# Reading a minibinder interface, one mutant at a time

A tryptophan sits among helices, a glycine-containing loop and several arginines on the surface of our target, holo-[acyl-carrier-protein] synthase from the Bacteroidota/Chlorobiota group. The site thus presents a binder with both greasy patches and positive charges.

The target sequence: MIKGIGVDNVDVRRIARTLQQYGERFEQKIFTPEEIVYCRWSPERTAERYAARFAAKEAFAKAIGTGVRLGFRWREVSVGKEKTGRPILYLSGGMAERYGHLRSHISLSHTDDMAIAMIVLEEEL

The starting design, an 87-residue minibinder: QISKKSKKKLKKLEERLDNLEENDKEQKEIKKSLRRVIKEFKSGKVKKAKKEAEELLEKVEENPEYFEYMLIVLELLDIIEEEEEKQ

Structure prediction before any mutation:
Amino acid sequence: MIKGIGVDNVDVRRIARTLQQYGERFEQKIFTPEEIVYCRWSPERTAERYAARFAAKEAFAKAIGTGVRLGFRWREVSVGKEKTGRPILYLSGGMAERYGHLRSHISLSHTDDMAIAMIVLEEEL
Amino acid sequence: QISKKSKKKLKKLEERLDNLEENDKEQKEIKKSLRRVIKEFKSGKVKKAKKEAEELLEKVEENPEYFEYMLIVLELLDIIEEEEEKQ
């Protein structure tokens, strides 16, 4: 049974400006150490990689519906990759305790200017 | 008695704050709190303003709907910290 769906898009240029203006203060508030390492690995792609992960975290917040007011934490929702390069969602802390029993599906796409993320959360009957 | 440079940066920040849409009652309270902190900072209460801005940051930083407010609070903290270094 589908328990939630979230979609979000993020302007890559807005993320690039935010990174330039706020630097580590922004990065460390929003992204896990693992995400920061991955996004910074390729300087040419840093902003687009952050934008995709930011969109994924926002899409997750939308998929849970009420978590934006209760218990949502940016760094407890992390985007990783399988060996195939497919994005996967990792939960930790309170997000894992509340939503870790749900099967999550994530899809990412981007252009030079926009990143989009879609998340489907389901509970098996 | 904050510097002229800080007052100029604050004016631009206040314009950004005023242009943000208020989508619920909590966002209205965040705006009100930000204006209060800015007023205290302008009056020269730099350490008090810093502490209250930090408390406000904790309140807004984890809600994606308040992301633009988080950026404003971060910029306010940068301005306050710059002024604090002069003192």

Every structure and every effect on binding here is a computational prediction, not a measurement.

At the start, binder helix 4 lies against target Y22, R25 and F26, while helix 3 and the following loop meet target K29, R73 and the tryptophan, W74. Mutations are always in the binder. Each mutant is built from, and compared with, the best design so far, which we call the template.

## Mutant 1

With F67->Y and E81->F, predicted affinity worsens sharply. In the template, F67 packs against target R14, F26 and F54, and E81 forms a salt bridge with target R25. The mutant has no reliable pose. Burying a hydroxyl and removing a charge pair could each be costly, but we cannot separate them.

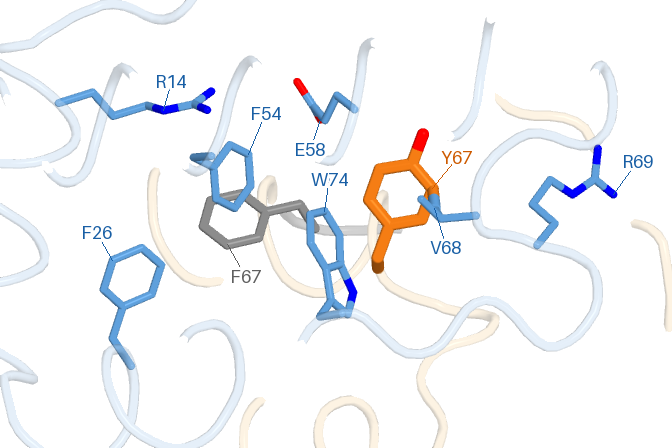
F67->Y near target R14, F26 and F54, with the old side chain gray, the new one orange and target residues blue. Each close-up shows one of several predicted models, with close polar atoms joined by dashes; the description keeps to bonds found in a majority of the models.

## Mutant 2

D78->N with E81->D is predicted to make a better binder. N78 trades a salt bridge with target R25 for hydrogen bonds to R25 and the backbone of target Y22, while D81 preserves its own bridge to R25. Binder L74 and L77 gain packing on target F26 and R25, respectively, though binder N63 leaves target V68. One acid may be enough for this arginine. Both mutations enter the template.

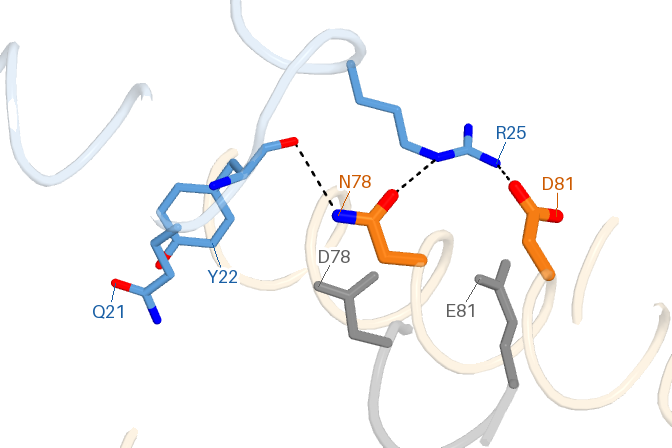
D78->N and E81->D beside target Q21, Y22 and R25.

## Mutant 3

For E58->D, computed affinity goes up. The glutamate only grazes target R73, whereas the aspartate forms a salt bridge with target K29 and hydrogen-bonds to R73 through its backbone. The charge is identical, so the shorter side chain probably just places it better. D58 is carried forward.

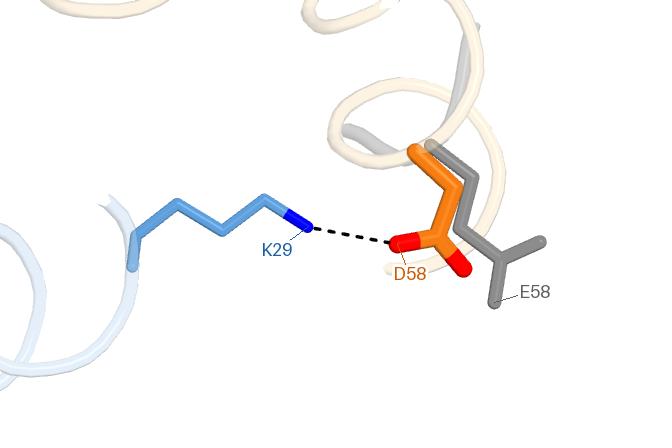
E58->D with target K29.

## Mutant 4

The mutant carrying L71->F and L74->I performs far worse than the template in the model. L71 normally rests on target Y22 and F26, and L74 on target R25 and F26. No dependable pose remains. Both replacements are hydrophobic, which suggests that shape matters here as well.

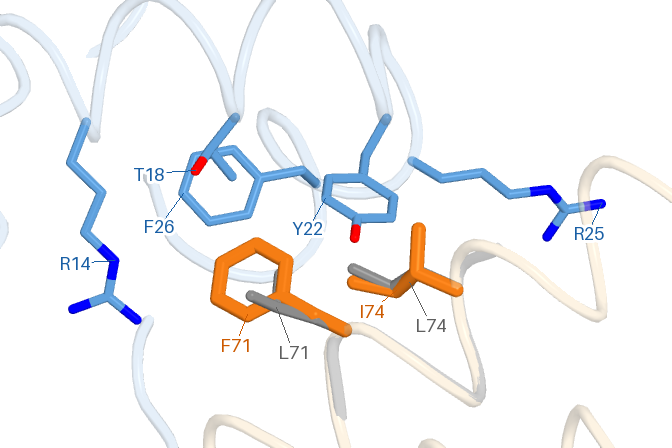
L71->F and L74->I laid onto the template's pose, near target Y22, R25 and F26.

## Mutant 5

The E62->D mutant is expected to lose affinity. E62 packs against target G71, makes a backbone-to-backbone hydrogen bond with target F72 and pairs with target R73. Aspartate keeps the salt bridge but exchanges the G71 and F72 contacts for R73 packing and a hydrogen bond to the target W74 backbone. Binder D58 and E61 also lose contacts with R73. Glutamate's extra length seems to suit this loop.

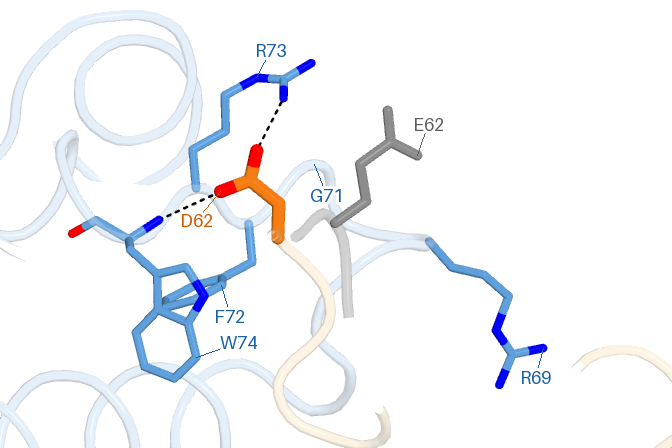
E62->D beside target G71, F72, R73 and W74.

## Mutant 6

With R16->V and E62->D, predicted affinity falls steeply. Valine cannot make R16's hydrogen bond to target Y22, D62 rearranges as before, and binder D58 loses its bridge to target K29. The drop exceeds that of E62->D alone, so R16->V probably adds a cost in this background.

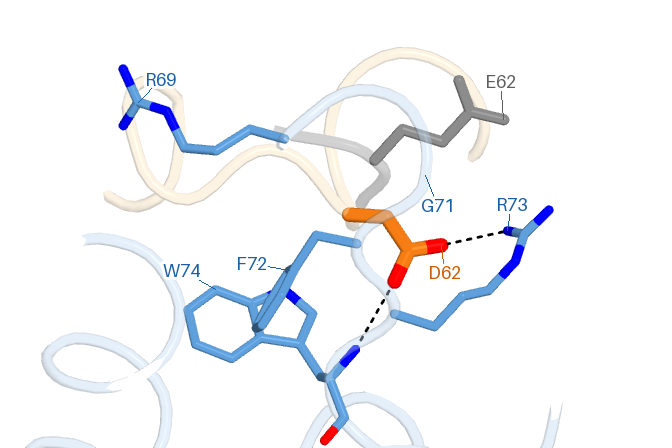
E62->D with target R69, G71, F72, R73 and W74.

## Mutant 7

L71->F alone is predicted to leave a much poorer binder. Leucine's packing on target Y22 and F26 gives way to no trustworthy pose. This mutation is enough to account for the result of mutant 4, perhaps because a rigid ring crowds the target's aromatic residues. The effect of L74->I remains unknown.

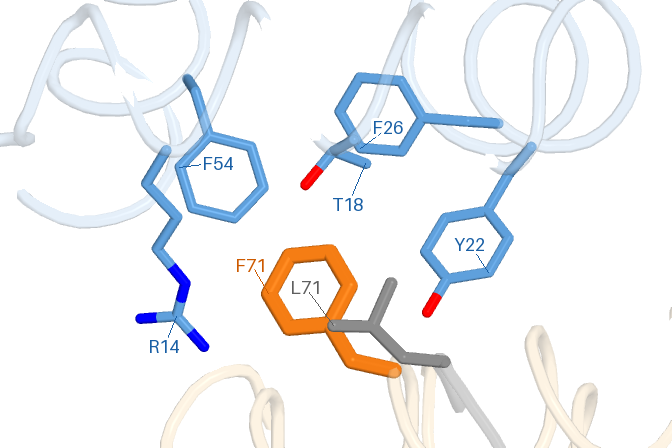
L71->F near target T18, Y22, F26 and F54.

## Mutant 8

For D58->W with E62->L, computed affinity is far down. Both new residues pack against target R73, and L62 still touches target G71, but the salt bridges from D58 to target K29 and from E62 to R73 disappear. Binder E61 also loses contacts with target W74. Nonpolar packing appears a poor substitute for these charge pairs.

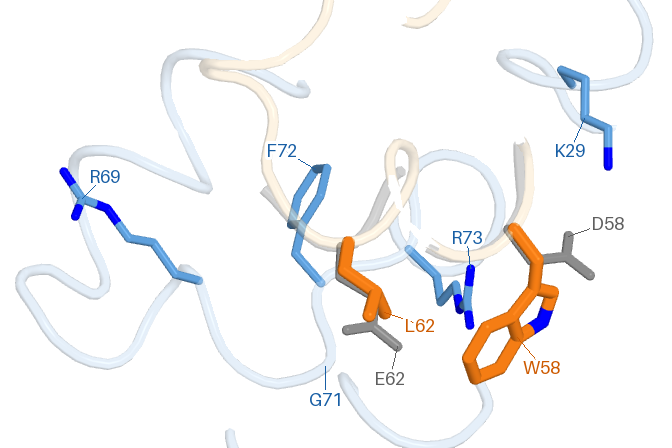
D58->W and E62->L near target K29, G71 and R73.

## Mutant 9

The mutant with E61->V and N78->H performs worse than the template in the model. E61 packs against target K29, R73 and W74, pairs with K29 and hydrogen-bonds to the W74 backbone. Valine offers only a hydrogen bond from its own backbone to W74. H78 packs on target Y22, which N78 only brushes in this template. The lost contacts at 61 are a plausible, unproven cause.

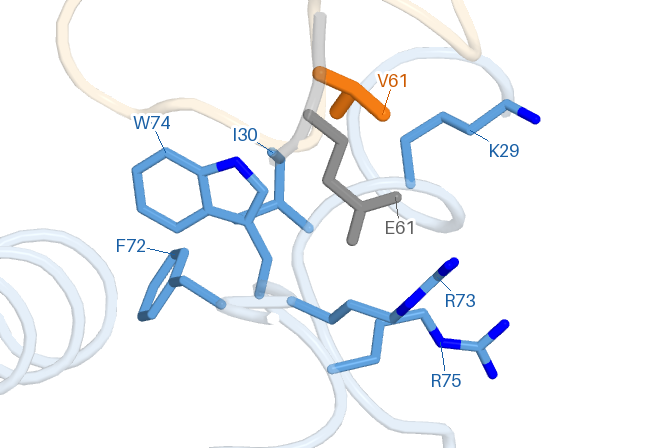
E61->V beside target K29, R73 and W74.

## Mutant 10

The L77->K mutant is expected to lose much of its affinity. L77 lies against target R25, and with lysine the model finds no convincing pose. An arginine's hydrocarbon stem can accept a leucine, while its charged tip would likely repel a lysine.

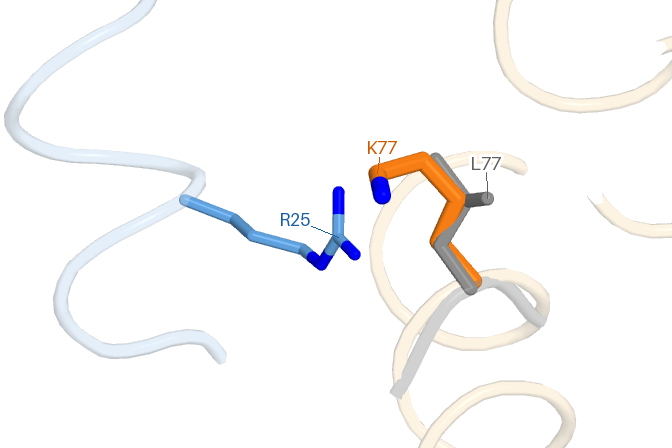
L77->K laid onto the template's pose, beside target R25.

## Mutant 11

With E61->L and N78->R, predicted affinity is maintained. L61 loses the salt bridge but, unlike valine, still packs against target K29 and W74. R78 settles on target Y22. Packing at 61 may therefore matter more than charge, although R78 could be compensating. Binder R16 loses its hydrogen bond to Y22, so that bond seems dispensable here. The template stays.

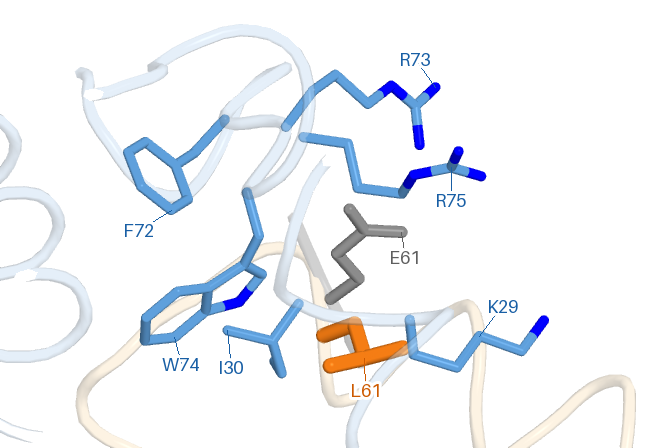
E61->L beside target K29, R73 and W74.

## Mutant 12

L57->M with E75->Q is predicted to give a far weaker binder. Position 57 still packs against target K29, and position 75 against target Y22, so their own contacts do not explain the drop. The damage may be indirect, since binder D58 loses its links to target K29 and R73, and binder E61 its packing on R73.

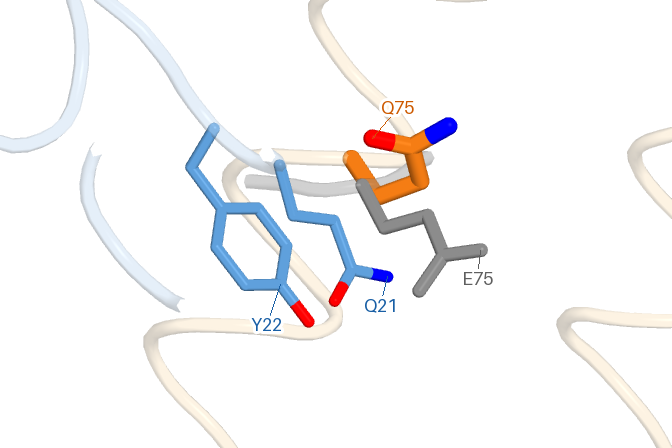
E75->Q near target Q21 and Y22.

## Mutant 13

For E26->Y with E75->G, computed affinity rises. Binder position 26 swaps a salt bridge with target R69 for packing on target V68, while G75 nearly abandons the contact E75 made with target Y22. Binder E62 gains backbone-to-backbone hydrogen bonds with target L70 and G71. A closer fit to the loop may explain the gain, though neither mutation is isolated. Both join the template.

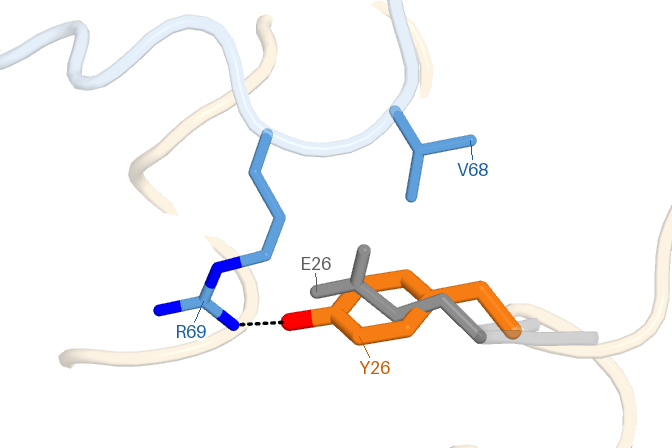
E26->Y beside target V68 and R69.

## Mutant 14

The mutant with Q1->G and K7->Q performs on par with the template in the model. Neither position holds a lasting contact with the target, before or after, which fits the flat result. Neither mutation is kept.

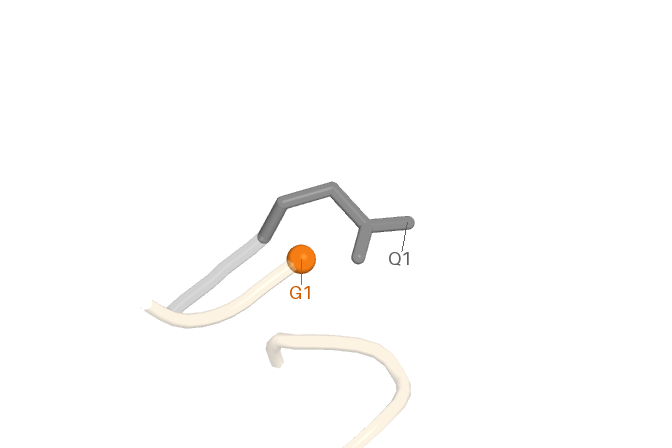
Q1->G, with no target residue close enough to draw.

## Mutant 15

The mutant carrying F67->T and M70->W is expected to lose a great deal of affinity. F67 packs against target F26, F54 and W74, and M70 against target I30 and W74. The pose now changes, putting T67 on target K29 and W74, and W70 on target R25, F26 and K29. Shrinking one core residue while enlarging its neighbor apparently spoils the original fit.

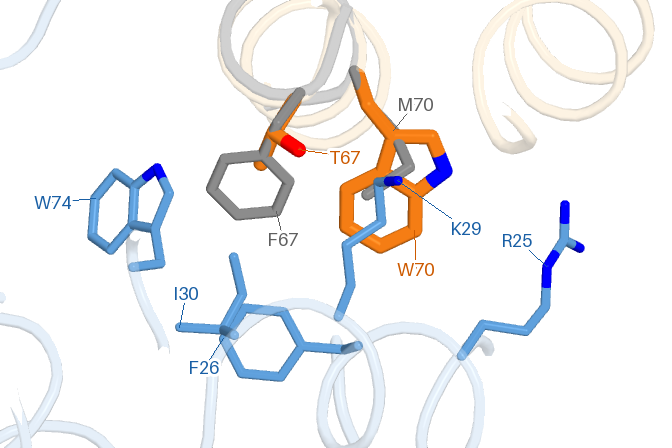
F67->T and M70->W, with the old binder laid onto the new pose, near target R25, F26, K29, I30 and W74.

## Mutant 16

With L71->A and L74->R, predicted affinity worsens greatly. The two leucines cover target T18, Y22, R25 and F26, and without them no pose is credible. Alanine probably leaves a gap, and arginine would bring positive charge close to R25. Either could be responsible.

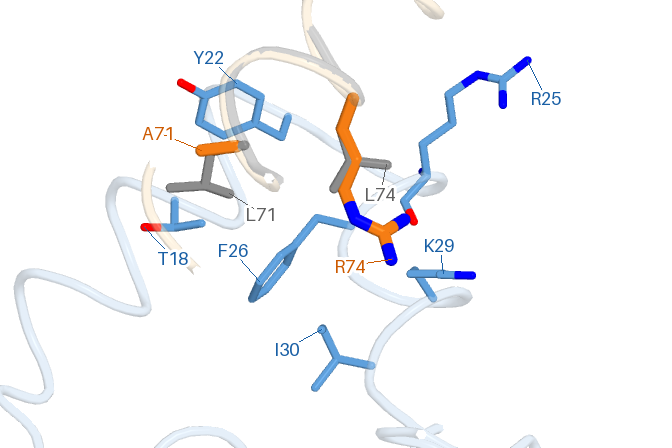
L71->A and L74->R laid onto the template's pose, near target T18, Y22, R25 and F26.

## Mutant 17

L71->Y is predicted to make a much poorer binder. Tyrosine keeps leucine's contacts with target T18 and Y22 but reaches target R14 instead of F26. Binder F67 also loses F26, and binder E62 loses target G71. As with phenylalanine, the ring seems too bulky for this spot.

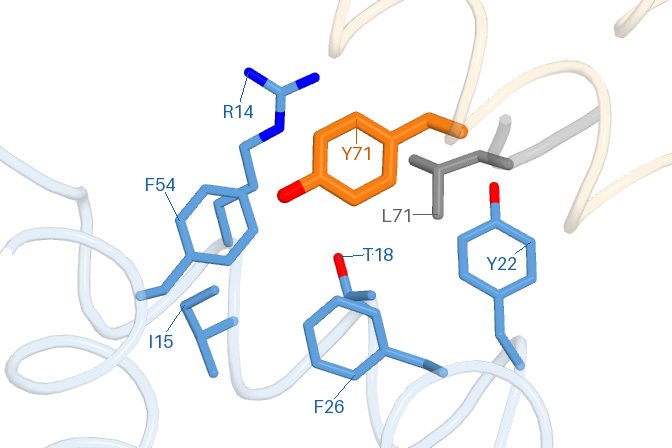
L71->Y among target R14, T18, Y22 and F26.

## Mutant 18

For L77->V, computed affinity is down. Valine still packs against target R25, but binder E62 loses its backbone hydrogen bond to target G71. The contacts give no clear local reason. Valine's shorter reach or lower helix propensity may contribute.

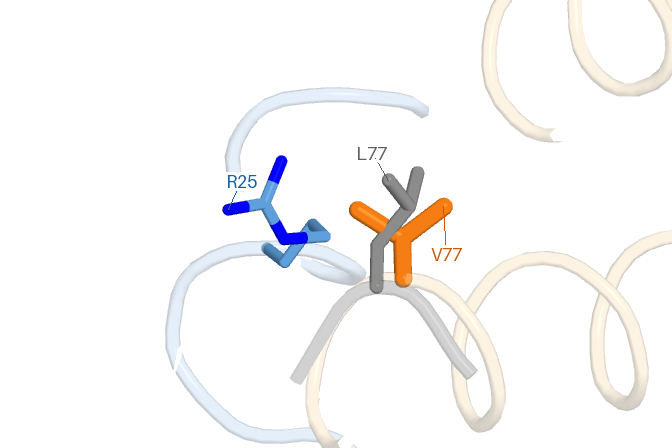
L77->V beside target R25.

## Mutant 19

The mutant with S33->D and L76->F performs about as well as the template in the model. Neither the old nor the new side chains steadily touch the target, and the template is unchanged.

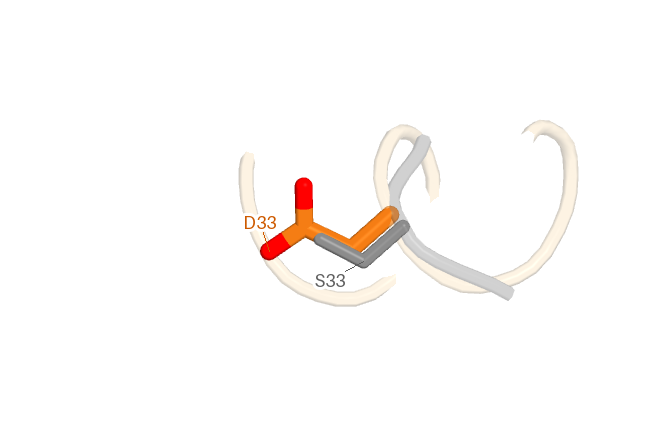
S33->D, with no target residue near enough to draw.

## The final design

The best design is mutant 13, which carries E26->Y, E58->D, E75->G, D78->N and E81->D. It is predicted to bind far better than the start, with a confidently modelled interface.

Its sequence: QISKKSKKKLKKLEERLDNLEENDKYQKEIKKSLRRVIKEFKSGKVKKAKKEAEELLDKVEENPEYFEYMLIVLGLLNIIDEEEEKQ

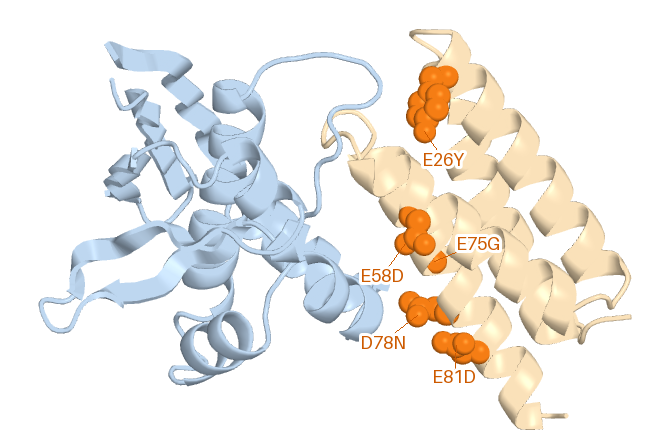
The final complex, with the target pale blue, the binder pale orange and side chains that differ from the start as orange spheres.

## What this target wants

The predictions favor a closely fitted hydrophobic face on binder helix 4, with F67, M70, L71 and L74 covering target Y22, F26, I30, F54 and W74. Single mutations support leucine at 71 and at 77, the latter against target R25. The evidence for 67, 70 and 74 comes only from paired mutations.

Around this core, the predictions favor acids of the appropriate length: aspartate at binder 58 for target K29, and glutamate at 62 for target R69, R73 and the loop between them. Position 61 appears to need a side chain long enough to pack on target K29 and W74. Binder N78 with D81 suits the region around target R25, and binder Y26, against target V68, is favored together with G75.

The predictions argue against aromatic rings at 71, lysine or valine at 77, shortening 62, and replacing the acids at both 58 and 62 with hydrophobic residues.